# Reading a nanobody interface on an Aeromonas HEAT repeat protein

A leucine stands out at this binding site: a hydrophobic side chain on a target helix, directly after a glutamate and an aspartate. It belongs to a HEAT repeat domain-containing protein from Aeromonas, and the sequence here may be one domain of that protein.

Target sequence: MMNNEQKLIHHLLAGVKDPRSDVKAAALIAIGESGMIDEDLFIAALEDGVKDPRADVKAAAHAGMGRMLRNSNRQ

Starting nanobody (VHH): QVQLQESGGGLVQAGGSLRLSCAASGRTSGIVYMGWFRQAPGKEREFVAAVFWADGSTYNADSVKGRFTISRDNAKNTVSLQMNSLKPEDTAVYYCAALVYNPARDRNEKYWGQGTQVTVSS

The two are predicted to dock like this:
Amino acid sequence: MMNNEQKLIHHLLAGVKDPRSDVKAAALIAIGESGMIDEDLFIAALEDGVKDPRADVKAAAHAGMGRMLRNSNRQ
Amino acid sequence: QVQLQESGGGLVQAGGSLRLSCAASGRTSGIVYMGWFRQAPGKEREFVAAVFWADGSTYNADSVKGRFTISRDNAKNTVSLQMNSLKPEDTAVYYCAALVYNPARDRNEKYWGQGTQVTVSS
């Protein structure tokens, strides 16, 4: 059984797997905007994104990391 | 209160294969996903693979894509990781993880196993 948070986690990760760089980049930014810093699959997606050979994906991953830190309210 | 028990680790030659298993017990009716992470000495824990329980969709780290296959057995609440074409850099402690929805608290809770050592000799 999946609640709405679980459904959104699933869909954002599907976006990260999209072969088009602009779709993957948008998904990485959205992951950062979520502030879900304790979701290990989101952290993994951001970390893989910084290694992507396409510049727009790398930039989105770094931006997503910064947005994640800002939006998490951890400290 | 979910318990995760890993098995199947060990020593293997480069190019070889291993199969890891992880069984979930306790309050398992709300499993969202199960998966594997690994941590090599002196390195950060890294994601390996996960499978979503509702539809069986899988997600793999790029570093293991094509070599590792995650699968599930819903009836036994078990996830398995088939690791082929193993390399020395795959040497790590492999941890089973589960995200489980707790309806009493209306939130997802993360559970980890104790880890199983995989060592790939050159």
């Amino acid at each position: 059984m999946m609640n709405n948070e679980q459904k959104l986690i699933h869909h954002l990760l599907a976006g990260v797997k999209d072969p088009r760089s602009d779709v993957k980049a948008a998904a990485l930014i959205a992951i950062g905007e979520s502030g879900m810093i304790d979701e290990d699959l989101f952290i993994a997606a951001l970390e893989d994104g910084v290694k992507d050979p396409r510049a727009d994906v790398k930039a989105a991953a770094h931006a997503g990391m910064g947005r994640m830190l800002r939006n998490s309210n951890r400290q | 209160q979910v318990q995760l028990q890993e098995s199947g680790g060990g020593l293997v030659q480069a190019g070889g294969s291993l199969r890891l298993s992880c069984a979930a017990s306790g309050r398992t009716s709300g499993i969202v996903y199960m998966g594997w992470f690994r941590q090599a000495p002196g390195k950060e824990r890294e994601f390996v693979a996960a499978v979503f329980w509702a539809d069986g969709s899988t997600y793999n780290a790029d570093s293991v894509k094509g070599r590792f296959t995650i699968s599930r057995d819903n009836a036994k609440n078990t996830v398995s990781l088939q690791m082929n074409s193993l390399k020395p850099e795959d040497t790590a402690v492999y941890y089973c993880a589960a995200l489980v929805y707790n309806p009493a608290r209306d939130r997802n809770e993360k559970y980890w196993g104790q880890g199983t050592q995989v060592t790939v000799s050159s």

All the structures and binding effects that follow come from computation, and none has been measured. Residues are numbered sequentially along each chain, not by an antibody scheme.

That leucine is target Leu41. In the starting model it meets the binder's Tyr33 in CDR1, Phe47 in the framework, and Ala50 and Phe52 in CDR2. Each design is compared with the working design, the best one so far, which at first is the starting nanobody.

## Design 1: F52W/S57L

Predicted engagement of the target by the F52W/S57L variant persists about unchanged. In CDR2, Phe52 rests against target His10, Leu13 and Leu41. The larger tryptophan keeps His10 but trades the leucines for target Met2, Gln6 and Ile9, while binder Ala54 loses Met2. Leucine at 57 packs against His10, which serine only grazes. Gains and losses may cancel, and neither replacement is kept.

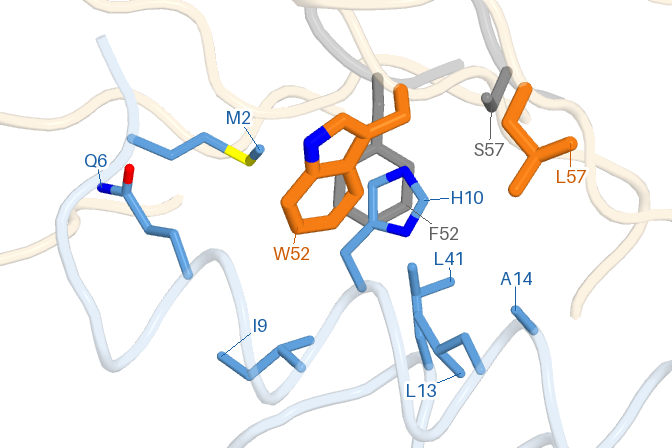
F52W/S57L, with old side chains in gray, new ones in orange, and target residues including Met2, His10, Leu13 and Leu41 in blue. Throughout, dashed lines are the polar contacts of just the one model drawn; only those that persist from model to model count as bonds in the text.

## Design 2: A50L

If A50L is engineered into this binder, the target is predicted to find it a far looser partner. Ala50 of CDR2 sits against target Leu41, and with leucine there the complex cannot be modelled reliably. A plausible inference is that the space fits a methyl group and little more. Alanine stays.

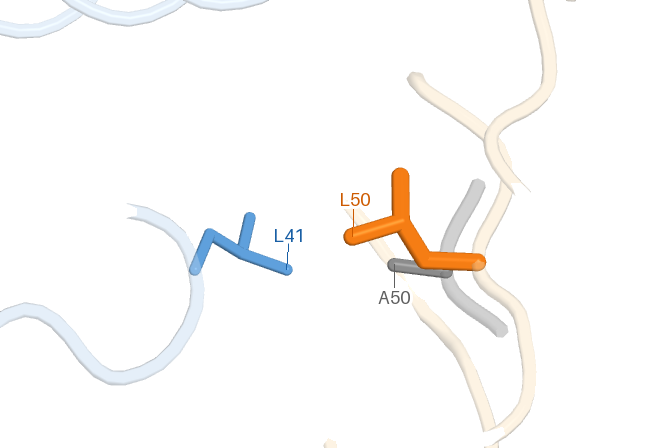
A50L beside target Leu41.

## Design 3: A54S/Y101G

Following A54S/Y101G, the target is expected to be bound better than by the working design. Serine at 54 in CDR2 touches target Met2, as alanine does. In CDR3, Tyr101 brushes target Asn3 and Gln6, and glycine brushes only Gln6. These contacts do not explain the gain, and neither replacement can be credited alone. Both enter the working design.

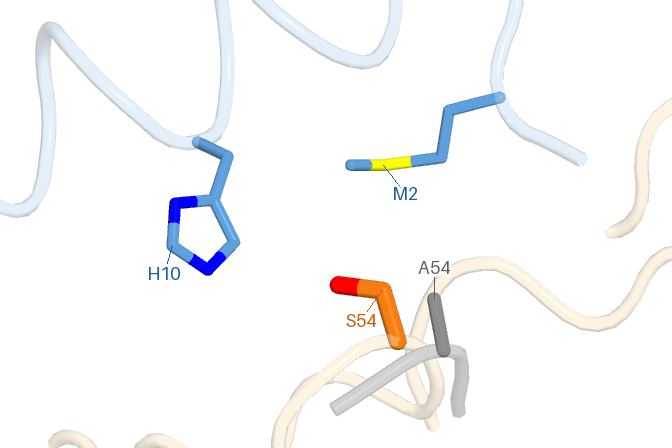
A54S with target Met2 and His10.

## Design 4: T58R/K110Y

Modelled engagement by the T58R/K110Y variant wanes. Position 58 of CDR2 hydrogen-bonds to target Lys17 through the backbone, and that bond survives the change. In CDR3, Lys110 gives up its salt bridge to target Asp40, while the incoming tyrosine lies against target Asp38 and Glu39 and hydrogen-bonds to the latter. The lost charge pair may be the cost, though an arginine near Lys17 could also be unfavorable. Both replacements are dropped.

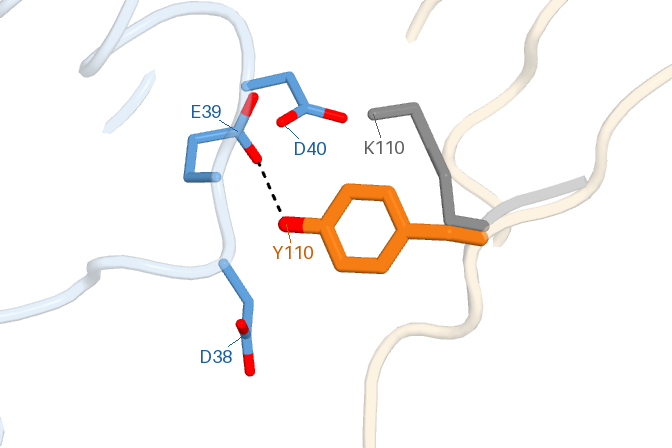
K110Y with target Asp38, Glu39 and Asp40.

## Design 5: S54P

With S54P built in, the binder is computed to be a looser partner. Serine and proline both contact target Met2, so the contacts offer no explanation. Proline restricts the backbone and lacks an amide hydrogen, either of which might disturb CDR2. Serine stays.

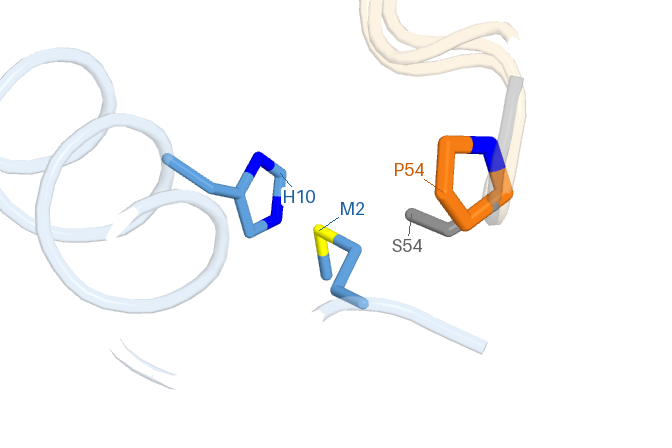
S54P near target Met2 and His10.

## Design 6: F52L

Following F52L, the target is predicted to be bound far worse. The binder's Phe52 ring spans target His10, Leu13 and Leu41, linking parts of the site that are distant in sequence. With leucine, no trustworthy binding arrangement emerges. Hydrophobicity alone seems insufficient here: a broad, flat face, which tryptophan also offers, may be needed. Phenylalanine is retained.

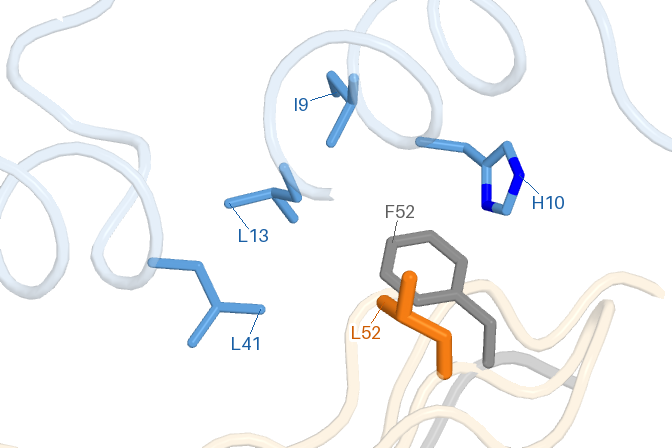
F52L among target Ile9, His10, Leu13 and Leu41.

## Design 7: G101A

Engagement of the target by the G101A variant weakens in the prediction. Glycine and alanine alike make only glancing contact with target Gln6, which leaves the loss unexplained. CDR3 may benefit from the backbone freedom of glycine, which stays.

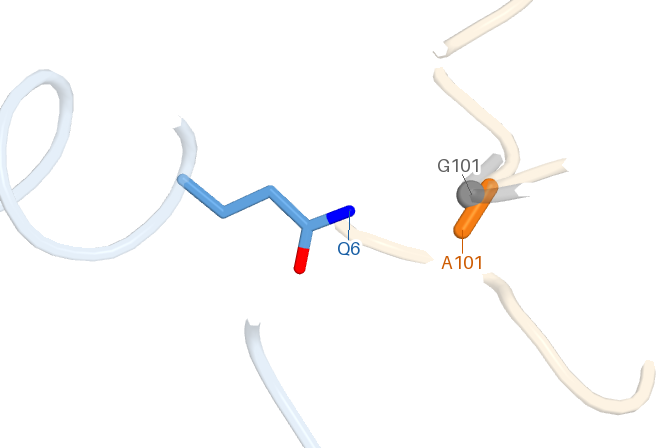
G101A near target Gln6.

## Design 8: S57F

If S57F is introduced, the target is expected to find the binder a far tighter partner. Ser57 of CDR2 hardly reaches target His10, whereas phenylalanine lies across target His10, Leu13, Ala14 and Lys17. Residues three or four apart share one face of a helix, and the ring probably shields their nonpolar surfaces from water. Even lysine offers such a surface along its carbon chain.

Elsewhere, binder Tyr59 gains contact with target Val16, and framework Asp62 gains a backbone hydrogen bond to target Asp48. The working design now carries A54S/S57F/Y101G.

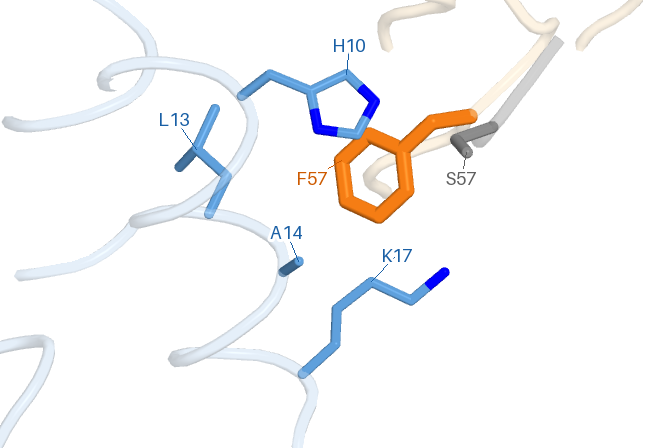
S57F with target His10, Leu13, Ala14 and Lys17.

## Design 9: F57P

After F57P, modelled binding is far worse than with the working design. Proline keeps target His10 but lets go of Leu13, Ala14 and Lys17. Binder Asp55 also stops packing against His10, and binder Asp62 loses its hydrogen bond and packing with target Asp48. Proline's compact ring apparently cannot cover the helix face, and it may distort CDR2 as well. It is not kept.

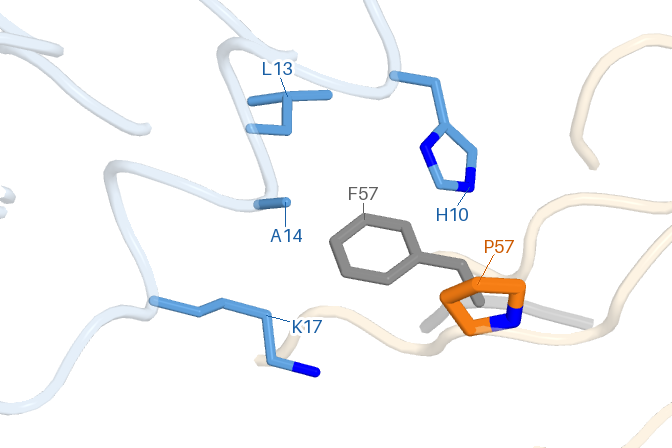
F57P beside target His10, Leu13, Ala14 and Lys17.

## Design 10: V32I

Computed engagement by the V32I variant declines. In CDR1, valine and isoleucine both rest on target Gln6, but the surroundings shift. Binder Asn108 loses its hydrogen bond to Gln6, binder Asp55 loses its packing against target His10, and binder Phe52 exchanges target Ile9 for Met2. One extra carbon may be enough to nudge the interface out of place. Valine stays.

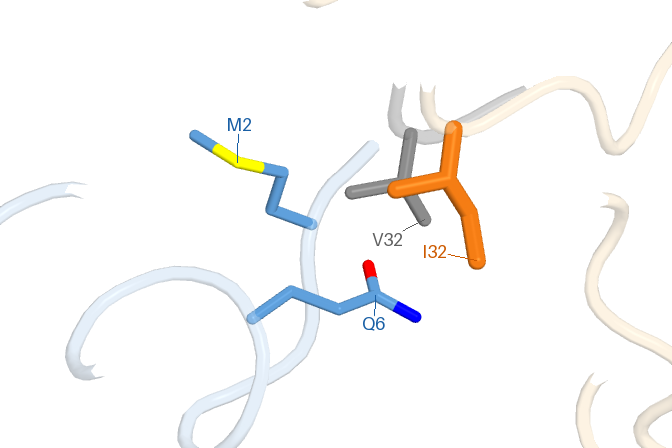
V32I with target Met2 and Gln6.

## Design 11: V32Y/F57I

Engineering in V32Y/F57I gives the target what is predicted to be a far looser partner. Tyrosine at 32 keeps target Gln6, reaches target Met2 and hydrogen-bonds to target Glu39. Isoleucine at 57 holds only target His10, and binder Phe52 loses target Ile9. Uncovering the helix face is a likely cost, although the replacements cannot be judged separately. Neither is kept.

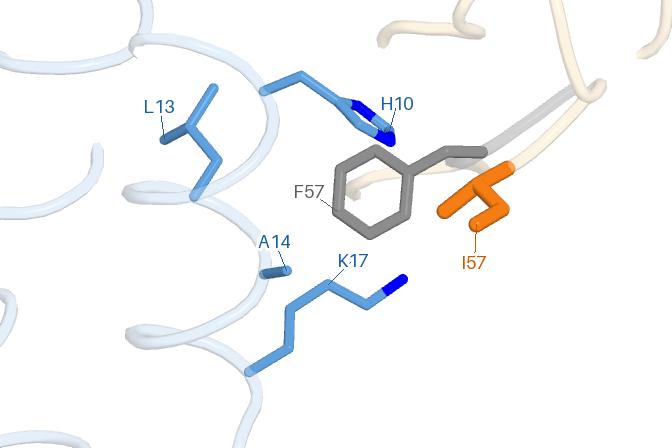
F57I with target His10, Leu13, Ala14 and Lys17.

## Design 12: A50L/Y59F

Following A50L/Y59F, the target is expected to be bound far worse. Leucine at 50 does contact target Leu41 in this model, but binder Tyr33 loses its hydrogen bond and packing with target Glu39, and binder Phe52 loses target Ile9. Phenylalanine at 59 in CDR2 keeps target Val16, Lys17 and Ala45 but drops Leu13.

Crowding at 50 would agree with Design 2, so this result does not tell us whether the Tyr59 hydroxyl matters. The working design stands.

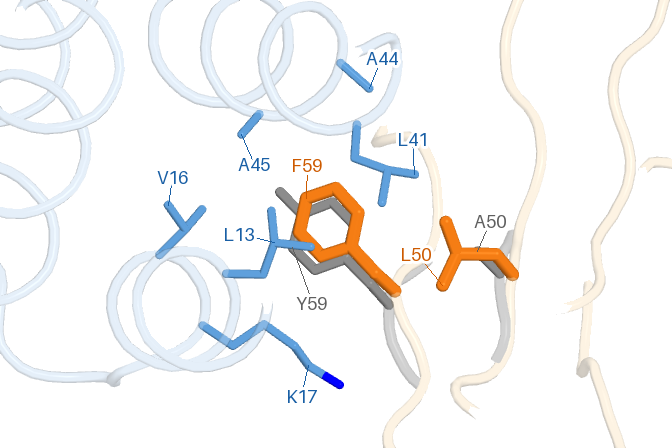
A50L/Y59F with target Leu13, Val16, Lys17, Leu41, Ala44 and Ala45.

## Design 13: V32L/Y59V

Predicted engagement by the V32L/Y59V variant falls sharply. Binder Tyr59 reaches target Leu13, Val16, Lys17 and Ala45, whereas the short valine reaches only Leu13. Leucine at 32 stays on target Gln6, but as with V32I, binder Asn108 loses its hydrogen bond to Gln6 and binder Phe52 loses target Ile9. Both replacements may contribute, and both are discarded.

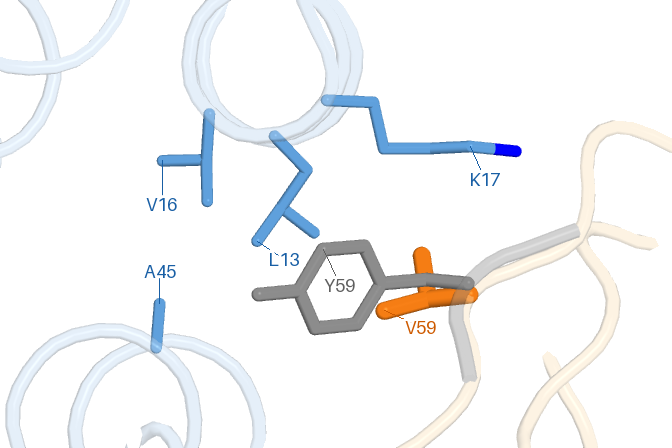
Y59V with target Leu13, Val16, Lys17 and Ala45.

## Design 14: F57Y

If F57Y is made, the target is modelled to find the binder a far looser partner. Tyrosine retains target His10 and Ala14 but loses Leu13 and Lys17. Binder Asp62 gives up its hydrogen bond and packing with target Asp48, and framework Glu44 comes near the like-charged target Glu47. The only addition is a hydroxyl, whose bulk or need for water perhaps prevents the ring from seating as before. Phenylalanine stays.

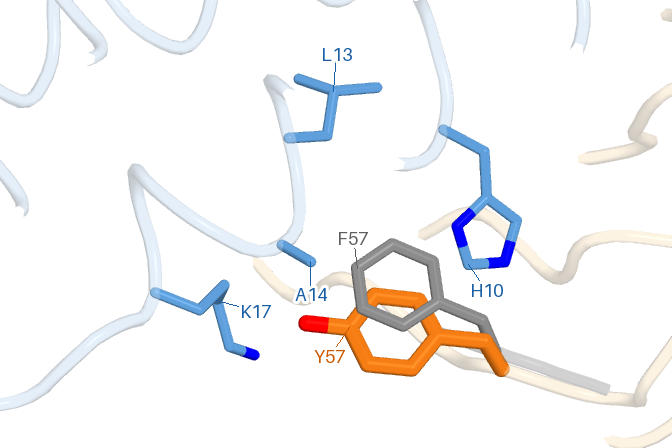
F57Y near target His10, Leu13, Ala14 and Lys17.

## Design 15: L99I

Following L99I, computed binding is worse than with the working design. Leu99 of CDR3 only skims target Glu39, and isoleucine makes no consistent contact with the target. So marginal a contact explains little, though branching closer to the backbone might alter the loop. Leucine stays.

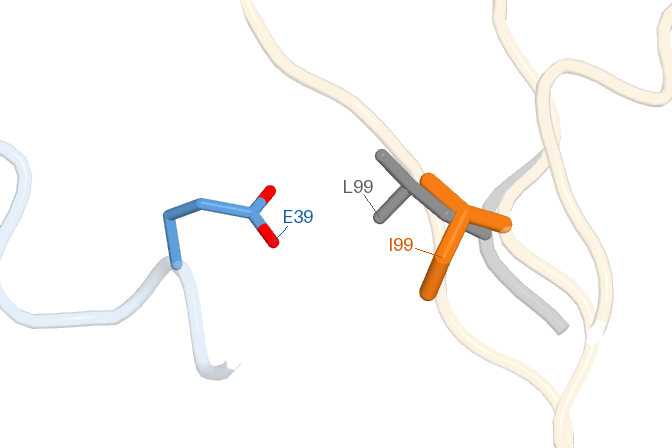
L99I and target Glu39.

## Design 16: F57N

Engagement by the F57N variant is predicted to drop steeply. Asparagine merely grazes target His10 and leaves Leu13, Ala14 and Lys17 untouched. Binder Asn108 gains packing against target Gln6, evidently without compensating. Like the original serine, this smaller polar side chain seems poorly suited to the patch, and it is not kept.

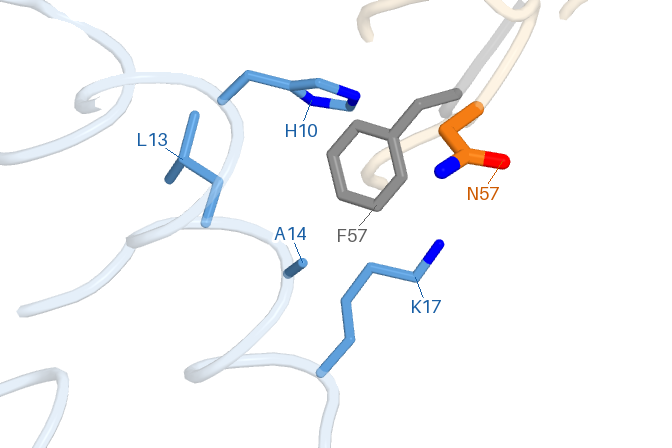
F57N with target His10, Leu13, Ala14 and Lys17.

## Design 17: V32I/G101Y

With V32I/G101Y engineered in, the binder is expected to be a looser partner. Isoleucine at 32 still meets target Gln6, while the restored tyrosine at 101 lacks even glycine's faint contact there. The shifts at binder Phe52, Asp55 and Asn108 repeat those of Design 10. Because V32I is already unfavorable alone, the tyrosine's share is unclear. Neither is carried forward.

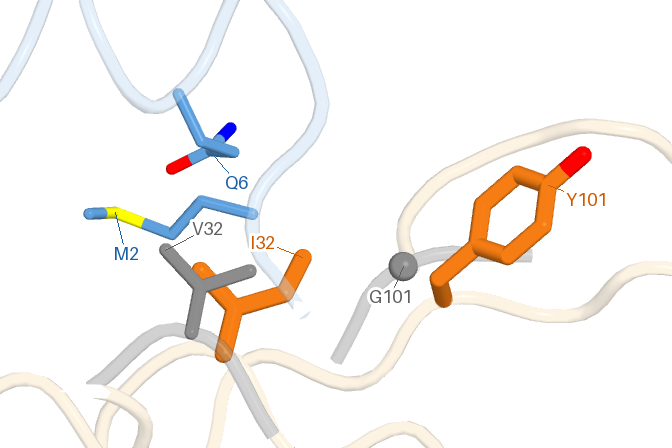
V32I/G101Y with target Met2 and Gln6.

## Design 18: Y33T/K110D

Following Y33T/K110D, the target is predicted to be bound far worse. In the working design, Tyr33 lies against target Glu39 and Leu41 and hydrogen-bonds to Glu39, while binder Lys110 pairs with target Asp40. The variant cannot be placed on the target with confidence. Threonine is probably too short, and aspartate would bring negative charge to an acidic patch, but their effects are not separated. Both are dropped.

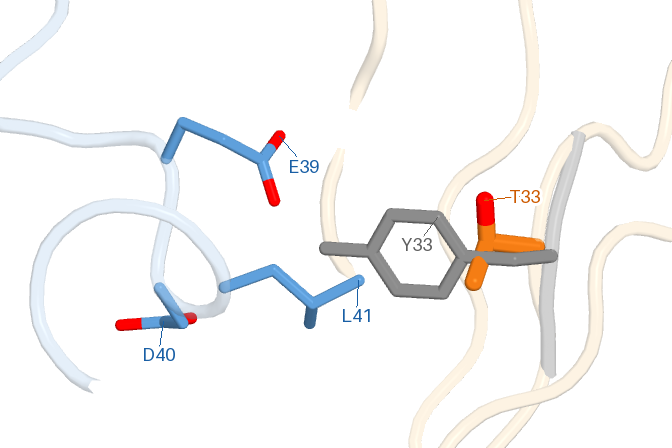
Y33T, laid onto the working design's pose, with target Glu39, Asp40 and Leu41.

## The final design: A54S/S57F/Y101G

The best overall is Design 8. It is predicted to bind far better than the starting nanobody, and its interface is modelled with confidence.

Final sequence: QVQLQESGGGLVQAGGSLRLSCAASGRTSGIVYMGWFRQAPGKEREFVAAVFWSDGFTYNADSVKGRFTISRDNAKNTVSLQMNSLKPEDTAVYYCAALVGNPARDRNEKYWGQGTQVTVSS

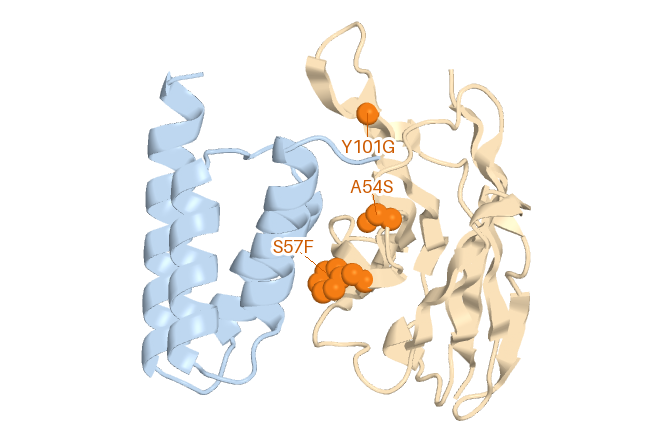
The whole final complex, with the target in pale blue, the binder in pale orange, and A54S/S57F/Y101G as orange spheres.

## What this target wants from a binder

The predictions favor aromatic rings in CDR2 laid over the target's helices. Binder Phe52 links target His10 and Leu13 with Leu41, binder Phe57 covers the helix face from target His10 to Lys17, and binder Tyr59 extends to target Val16 and Ala45. Position 57 gives the clearest evidence, with phenylalanine far ahead of serine, proline, asparagine and even tyrosine.

At the acidic edge, the models favor a hydrogen-bonding ring, binder Tyr33, for target Glu39, and a positive charge, binder Lys110, for target Asp40. These preferences, like that for Tyr59, rest on paired replacements and are less certain.

Elsewhere on the binder, the predictions favor small residues (Val32, Ala50, Ser54 and Gly101) and leucine over isoleucine at 99. They argue against added bulk at 32 or 50, proline at 54 or 57, and removing the ring at 52 or 57.